The target is a protein from Pseudonocardia annotated as polyketide cyclase / dehydrase and lipid transport; the stretch modelled here may be one domain of it. Its sequence, numbered from the first residue shown, is: MPTVRTEIDVDAPPEIVWQLITAPDGRDWDPFFARIAGTLEPGERLDVALCATYGGMRFRPRVDVADAPHELVWTGRFLIPGLVDGRHGFRLTRRAGGGTHLEHREEFRGLLVPLAGRVVRDAGAGFAAFNSALKARAEHPDTAPATA

The binder is a 94-residue helical miniprotein, and the first template was: MTVEEARKKLGEELSAEEKAELLLDLVMEILKAGKEGNEEKVDEYVKILKELRGSPEKDSPYQMDGMGEMMAMLENLSEEEKEKLIKDVAKALQ

This is the structural model for those sequences.
């Protein structure tokens, strides 16, 4: 059962990090997600798109958890349950001193996961790029590259 | 492969590898029918896929998210990659 798990410490409060992760627009700082839009409530579907560098896939995952500013979890499914199911999670923990520890992970399950093996491997690099860009944006909003 | 041919194969006693091949053929047919907008064929092939996998008919409706990307990945497999995928899927079906 392949799992991608990354983490990073961000010198900004969880409320700020959450707002950046969940913003429906103004996402040009993000090298991984081109779009995350929709109602952040359990059971609702989001409109999510990856940047072209990561294949440009568009999908409508269902929200499992939306506990602002601490946890967002969604599940994307190809066709029927058990072919490829991706459970994507962000968990934000407040650090001493007011910063955030971000855990960013996804669990892949299903019969066709071997087909997605290259995608699973590339997801780790994509998550790391996301985490670093989020850190830069949250810590240095005036100097982030996405202000154009 | 037609819906009728897929149903006939489902009724046969298939090896694990034959089941894996049928599963992949069904996924390809679903993707093709979806691209054509043929919802009736999509529904019929999905029903067969659920029976092959053993999923209950009362599961949530199927989702076509990521259809184009999945189709591209499947179409770009080498013969060696396809054989490996068939073996991996067959193992998982056992």
């Amino acid at each position: 059962m392949p799992t991608v798990r990354t983490e990073i410490d961000v010198d900004a409060p969880p409320e700020i990090v959450w707002q950046l992760i969940t913003a429906p627009d103004g996402r040009d700082w993000d090298p991984f997600f081109a779009r995350i839009a929709g109602t952040l409530e359990p059971g609702e579907r989001l409109d999510v798109a990856l940047c072209a560098t990561y294949g440009g896939m568009r999908f409508r995952p269902r929200v499992d958890v939306a506990d602002a500013p601490h946890e967002l979890v969604w599940t994307g499914r190809f066709l029927i349950p058990g072919l490829v199911d991706g459970r994507h999670g962000f968990r934000l923990t407040r650090r001493a001193g007011g910063g955030t520890h971000l855990e960013h992970r996804e669990e892949f399950r299903g019969l066709l996961v071997p087909l997605a093996g290259r995608v699973v491997r590339d997801a780790g690099a994509g998550f790391a790029a996301f985490n670093s860009a989020l850190k830069a944006r949250a810590e240095h909003p005036d100097t982030a590259p996405a202000t154009a | 492969m037609t819906v009728e041919e897929a149903r006939k194969k489902l009724g046969e006693e298939l090896s694990a590898e034959e089941k894996a091949e049928l599963l992949l053929d069904l996924v390809m047919e679903i993707l093709k029918a979806g691209k054509e907008g043929n919802e009736e064929k999509v529904d019929e092939y999905v029903k067969i896929l659920k029976e092959l996998r053993g999923s209950p008919e009362k599961d949530s409706p199927y989702q076509m998210d990521g259809m184009g990307e999945m189709m591209a990945m499947l179409e770009n497999l080498s013969e060696e990659e396809k054989e490996k995928l068939i073996k991996d899927v067959a193992k998982a079906l056992q």

The binding effects described here, like the structures, were computed by prediction and never measured at the bench.

The site on the target is largely greasy. Its core is target Phe78, on a strand, with Leu79, Ile80 and Leu83 in the loop that follows, and Leu111, Leu112, Pro114 and Leu115 further along the chain. Target Met57, Phe59 and Arg60 form a more mixed edge. In the starting model, binder helix 2 laid Val27, Ile30 and Leu31 over target Phe78 and Leu79. Helix 3 placed Leu49 and Lys50 on target Ile80 and Arg53 on target Leu111. Binder Met70, Met73, Leu74, Leu77 and Leu85 gathered around target Leu115, while the loop holding binder Gln63 and Asp65 supplied hydrogen bonds.

The first mutant carried Y62F and D88N. Binder Tyr62, in a loop, made slight contact with target Leu79 and Ile80; binder Asp88, on helix 5, rested against target Pro114. Introducing the two edits into the binder was predicted to lower its affinity for the target, so the template stayed as it was. The model gave no reliable placement for either new side chain. Y62F removes a hydroxyl and D88N a negative charge, and either loss may have hurt; the pair cannot be separated.

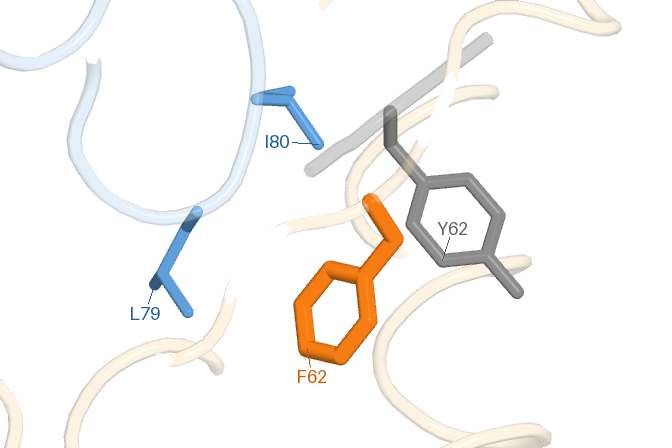
Close-up of Y62F with target Leu79 and Ile80; the old side chain is gray, the new one orange and the target's residues blue. Here and below, any dashes link polar atoms that lie close in one sampled model; the discussion ignores those that don't recur across predictions.

The next mutant combined R53I, Q63R, L77D and L93D. Binder Arg53 and Leu93 both packed against target Leu111, Leu77 packed against target Leu115, and the backbone of Gln63 hydrogen-bonded with the backbone of target Leu79. Introduced together, the four edits gave a modelled affinity that was severely compromised, and the template was kept. No trustworthy binding arrangement emerged. A likely contributor is the pair of new aspartates, which put negative charge where leucines had met target leucines, though the other edits may share the blame.

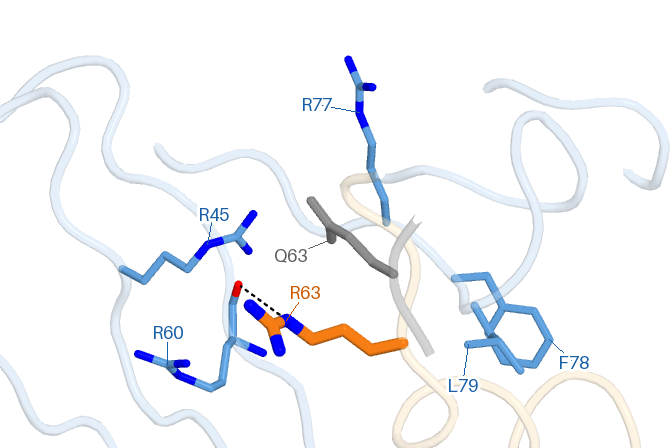
Close-up of Q63R with target Arg45, Arg60, Arg77, Phe78 and Leu79.

G66Y and D88Y came next. Binder Gly66, in the loop before helix 4, only brushed target Met57, Arg58 and Phe78, and Asp88 again sat on target Pro114. Put simply, the two edits were predicted to make this binder stick to the target far less tightly, and the template did not change. The complex could not be placed with confidence. Tyrosine is much bulkier than glycine, so crowding at position 66 is a plausible cause, but the swap at 88 could equally have contributed.

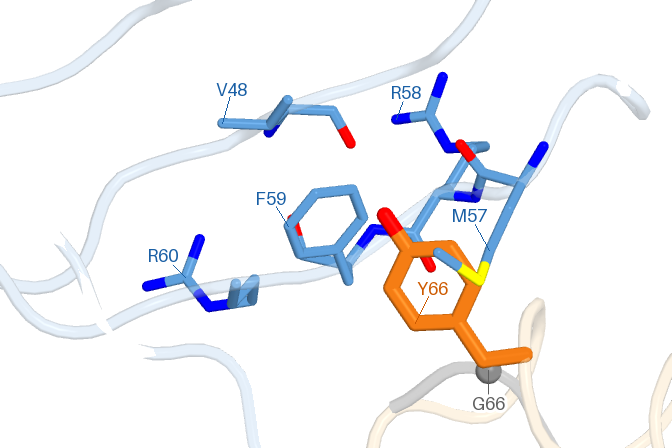
Close-up of G66Y, laid onto the earlier design's pose, with target Val48, Met57, Arg58, Phe59 and Arg60.

The K82F mutant had a single edit, on helix 5, where binder Lys82 had no lasting contact with the target. Its affinity was estimated to be far lower than that of the template, which was retained. The model did not settle on a dependable position for Phe82. As the lysine had touched nothing steadily, the contacts do not explain the size of the drop.

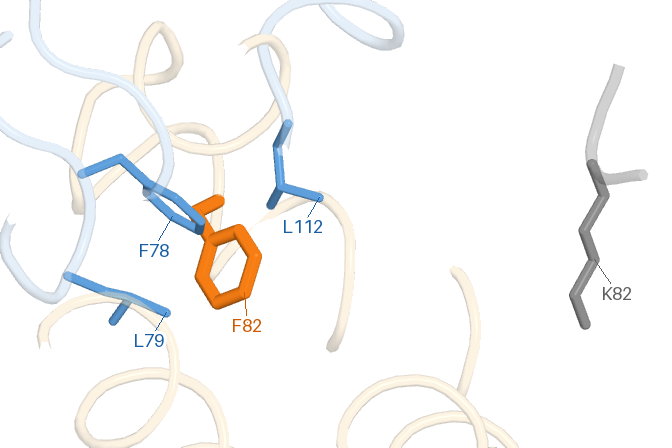
Close-up of K82F, laid onto the earlier design's pose, with target Phe78, Leu79 and Leu112.

Another mutant joined L31V, P61V, G66T and L74K. Binder Leu31 packed on target Phe78 and Leu74 on target Leu115; Pro61 grazed target Arg77, and Gly66 lightly met target Met57, Arg58 and Phe78. Due to these edits, the interaction was expected to be undermined, and the template stood. Again the predicted pose was too uncertain to read contacts from. L74K swaps a greasy side chain for a charged one beside a target leucine, which may be part of the reason, but nothing here isolates it.

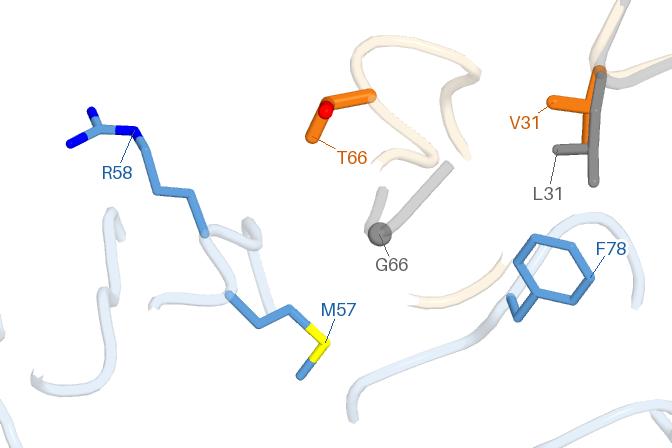
Close-up of G66T and L31V, laid onto the earlier design's pose, with target Met57, Arg58 and Phe78.

The following mutant held L24F, V27F, K50L and E69Q. On helix 2, binder Leu24 lightly touched target Leu112 and Val27 packed on target Phe78 and Leu79. Lys50 lay on target Ile80, and Glu69 on target Met57. Introducing this set into the binder was predicted to lower its affinity for the target by a large margin, so it was not carried forward. None of the new side chains could be placed securely. Two phenylalanines take more room than the leucine and valine they replaced and may not have fitted, but the other two edits remain possible culprits.

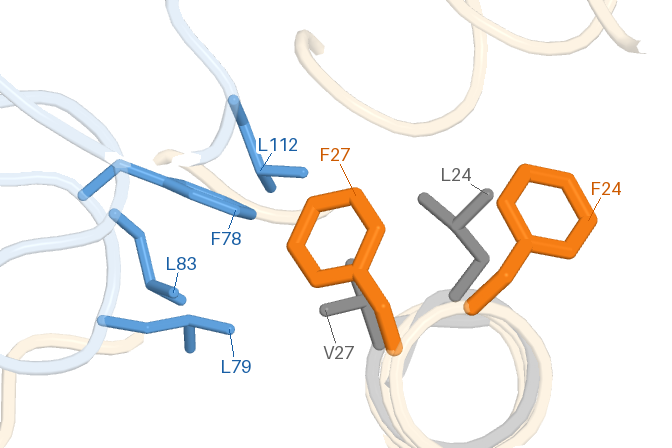
Close-up of V27F and L24F, laid onto the earlier design's pose, with target Phe78, Leu79, Leu83 and Leu112.

L49Y was tried alone. Binder Leu49, on helix 3, packed on target Ile80. Introduced into the binder, L49Y gave a predicted affinity that was conserved, and the template remained in place. Here the pose was readable, and it had shifted. Tyr49 packed on target Ile80 and Leu111, and its side chain hydrogen-bonded to the backbone of target Pro81. Binder Arg53 gained a hydrogen bond to the backbone of target Gly82, Val27 reached target Leu83, and Ile30 moved from target Leu79 to Ile80. In exchange, Val27 and Leu31 both let go of target Phe78. The gains and losses probably offset each other.

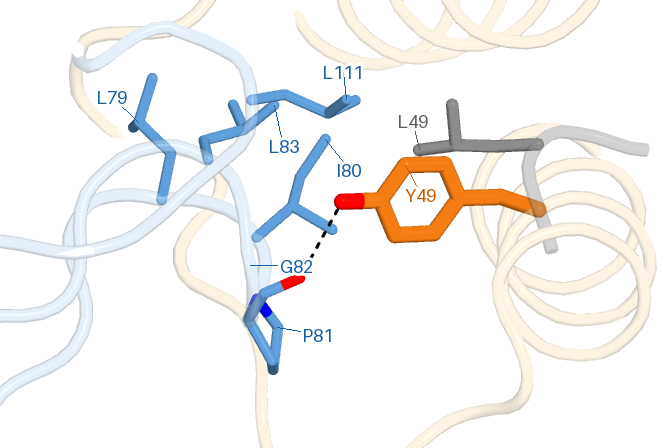
Close-up of L49Y with target Leu79, Ile80, Pro81, Gly82, Leu83 and Leu111.

A92G altered helix 5, where binder Ala92 just grazed target Leu111. Put simply, this edit was predicted to make the binder stick to the target more tightly, and the mutant became the new template. Gly92 grazed target Leu111 much as the alanine had. Elsewhere, Glu69 lost target Met57 and Leu85 lost target Pro114, so the contacts do not account for the gain.

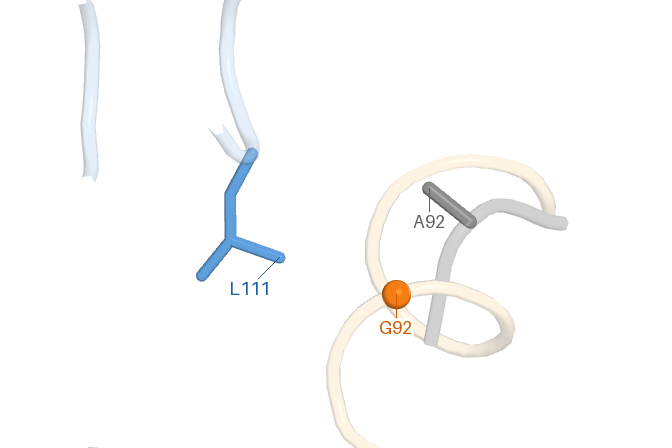
Close-up of A92G with target Leu111.

On that template, L31V and Q63S were introduced together. Binder Leu31 packed on target Phe78. The side chain of Gln63 hydrogen-bonded to the backbone of target Arg60, while its own backbone paired with that of target Leu79. The double mutant's affinity was estimated to be higher than that of the template, and it took over that role. Val31 now only skimmed target Phe78. Ser63 kept the backbone pairing with target Leu79, and its side chain hydrogen-bonded to the backbone of target Arg77 instead; binder Arg53 also came to pack on target Ile80. Serine, small and polar, may suit this loop, but the two edits were not tested apart.

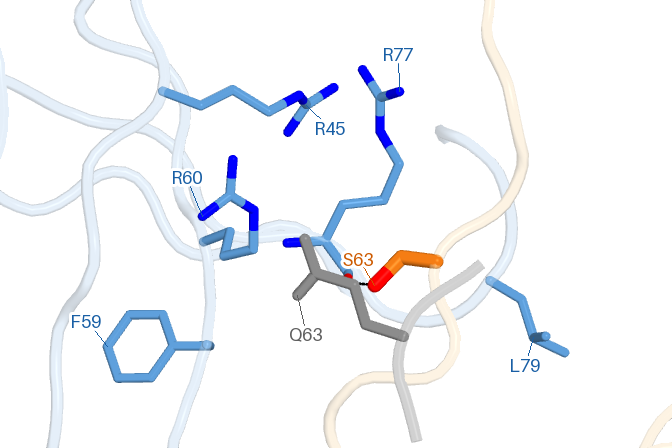
Close-up of Q63S with target Arg45, Phe59, Arg60, Arg77 and Leu79.

K58N changed a loop residue with no steady contact to the target. Due to this edit, the interaction was predicted to be undisturbed, and the template was left alone. Asn58 made no steady contact either, which fits a position away from the interface.

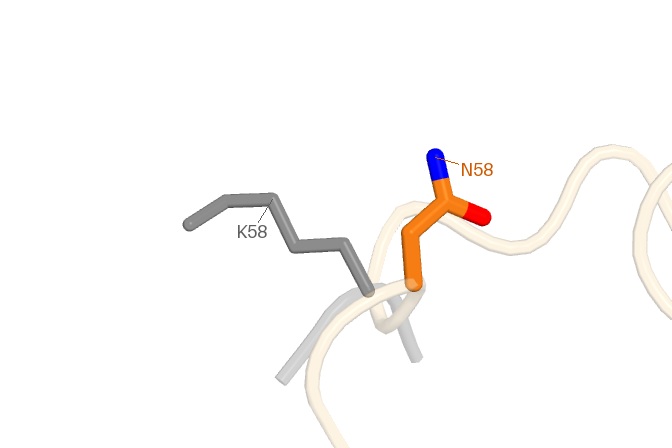
Close-up of K58N; no target residue lies close enough to be drawn.

A further mutant brought together V27W, S63F, D65V and L85S. Binder Val27 packed on target Phe78 and Leu112, and Leu85 on target Leu115. Ser63 held its hydrogen bonds to the backbones of target Arg77 and Leu79. Asp65 packed on target Phe59, its side chain hydrogen-bonding to the backbone of target Arg60. Introducing the four edits into the binder was predicted to lower its affinity for the target drastically, and the template stayed. No convincing pose was found. Valine cannot make the side-chain hydrogen bond that Asp65 made, which may account for some of the loss, alongside the other three changes.

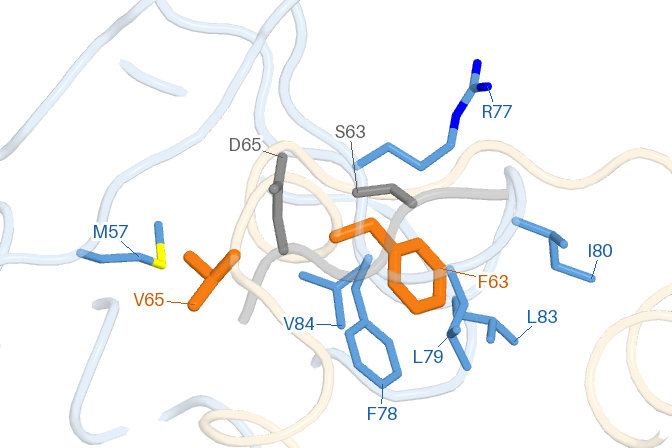
Close-up of S63F and D65V, laid onto the earlier design's pose, with target Met57, Arg77, Phe78, Leu79, Ile80, Leu83 and Val84.

E13N lay in a loop where binder Glu13 had no steady contact with the target. Introduced into the binder, it gave a computed affinity that was conserved, so the template was unchanged. Asn13 also stayed clear of the target. Binder Glu69 regained target Met57, with no evident benefit.

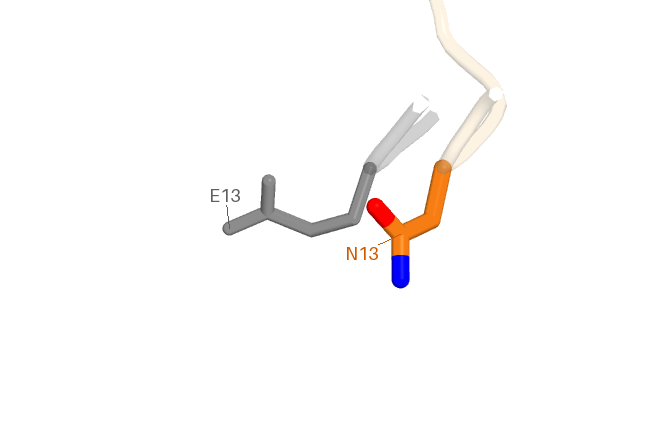
Close-up of E13N; no target residue lies close enough to be drawn.

E39T sat on helix 3, at another position without steady target contact. Put simply, the edit was predicted to leave the binder sticking to the target just as before, and the template was kept. Thr39 touched nothing steadily. Binder Asp88 lost its packing on target Pro114, apparently at little cost.

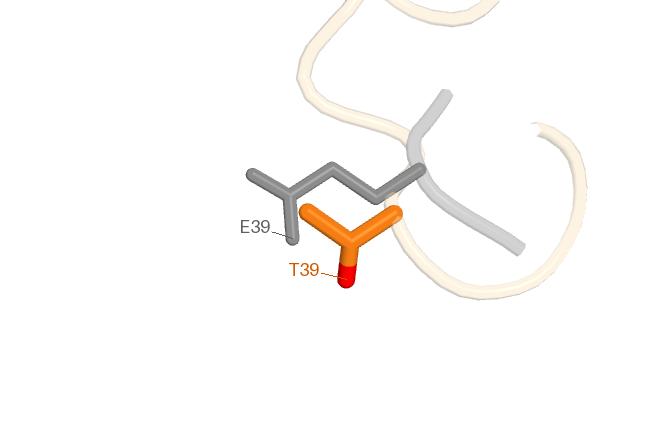
Close-up of E39T; no target residue lies close enough to be drawn.

E12K reversed a charge in the loop before helix 2, where binder Glu12 had no steady contact. The mutant's affinity was estimated to be close to that of the template, which was not replaced. Lys12 remained free of the target, and Glu69 again packed on target Met57. The new charge was probably too remote to matter much.

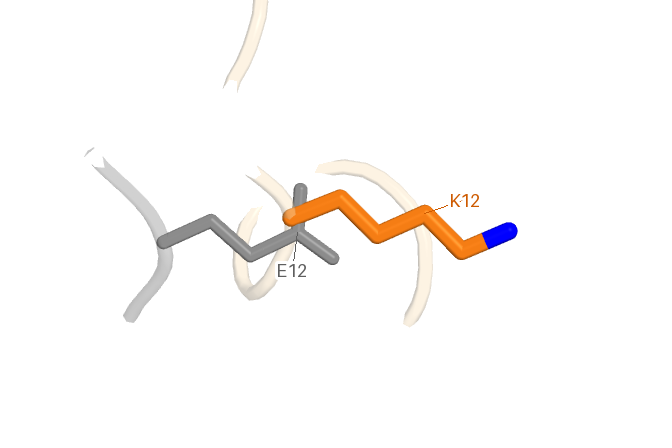
Close-up of E12K; no target residue lies close enough to be drawn.

V3I, A16P, A33N and G34H were then combined, the first on helix 1 and the rest on helix 2. None of the four original residues had steady contact with the target. Due to these edits, the interaction was predicted to be reinforced, and the mutant became the template. The new residues stayed off the target too. Binder Val31 packed on target Phe78 again, while Met67 lost that same residue. This small exchange does not explain the improvement, nor can it be pinned on any one edit.

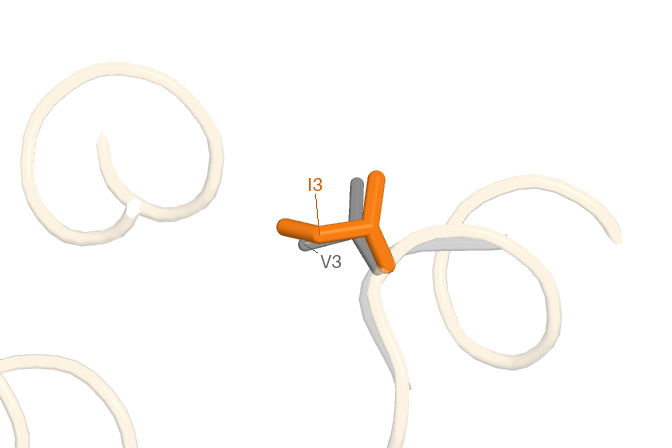
Close-up of V3I; no target residue lies close enough to be drawn.

That mutant was the best design of the run, with a predicted affinity far better than the starting binder's. It carries V3I, A16P, L31V, A33N, G34H, Q63S and A92G: MTIEEARKKLGEELSPEEKAELLLDLVMEIVKNHKEGNEEKVDEYVKILKELRGSPEKDSPYSMDGMGEMMAMLENLSEEEKEKLIKDVAKGLQ

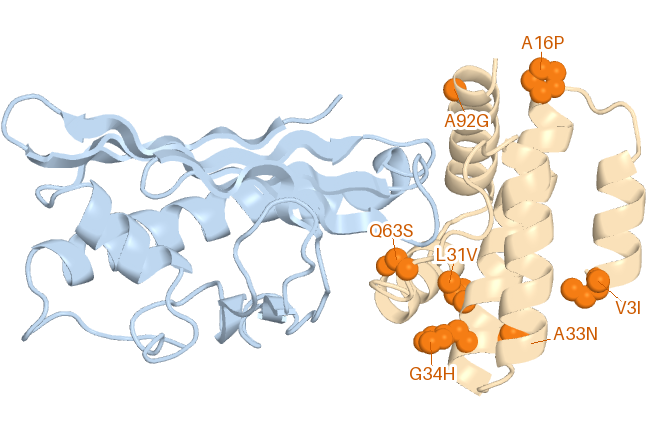
The whole final complex, target pale blue and binder pale orange, with the side chains that differ from the start as orange spheres.

What the predictions favor for this target is a greasy binder face edged with a few well-placed polar groups. Helix 2 should offer modest aliphatic side chains to target Phe78, Leu79 and Leu112: valine at 27, isoleucine at 30, and valine or leucine at 31. Phenylalanine and tryptophan at 27 appeared only in mutants that fared far worse, always with other edits. On helix 3, position 49 accepted leucine or tyrosine about equally against target Ile80, and Arg53 spans target Ile80 and Leu111. Around target Leu115, methionines at 70 and 73 and leucines at 74, 77 and 85 carry the packing, with Leu93 on target Leu111. Charged replacements at 74, 77 and 93, and serine at 85, came only in losing combinations, so they are best avoided without being proven harmful singly.

In the loop, position 63 suits a small polar serine, with glutamine also workable, and Asp65 is worth keeping for its hydrogen bond to the backbone of target Arg60. Glycine at 66 looks prudent, since tyrosine and threonine both featured in weaker mutants. Asp88 is a similar case, although its contact with target Pro114 could vanish without clear cost. The cleanest warning is phenylalanine at 82, which alone brought a large predicted loss. Glycine at 92 alone brought a gain. Neither effect is explained by contacts, a reminder that residues barely touching the target can still matter, even though single changes at 12, 13, 39 and 58 made little difference.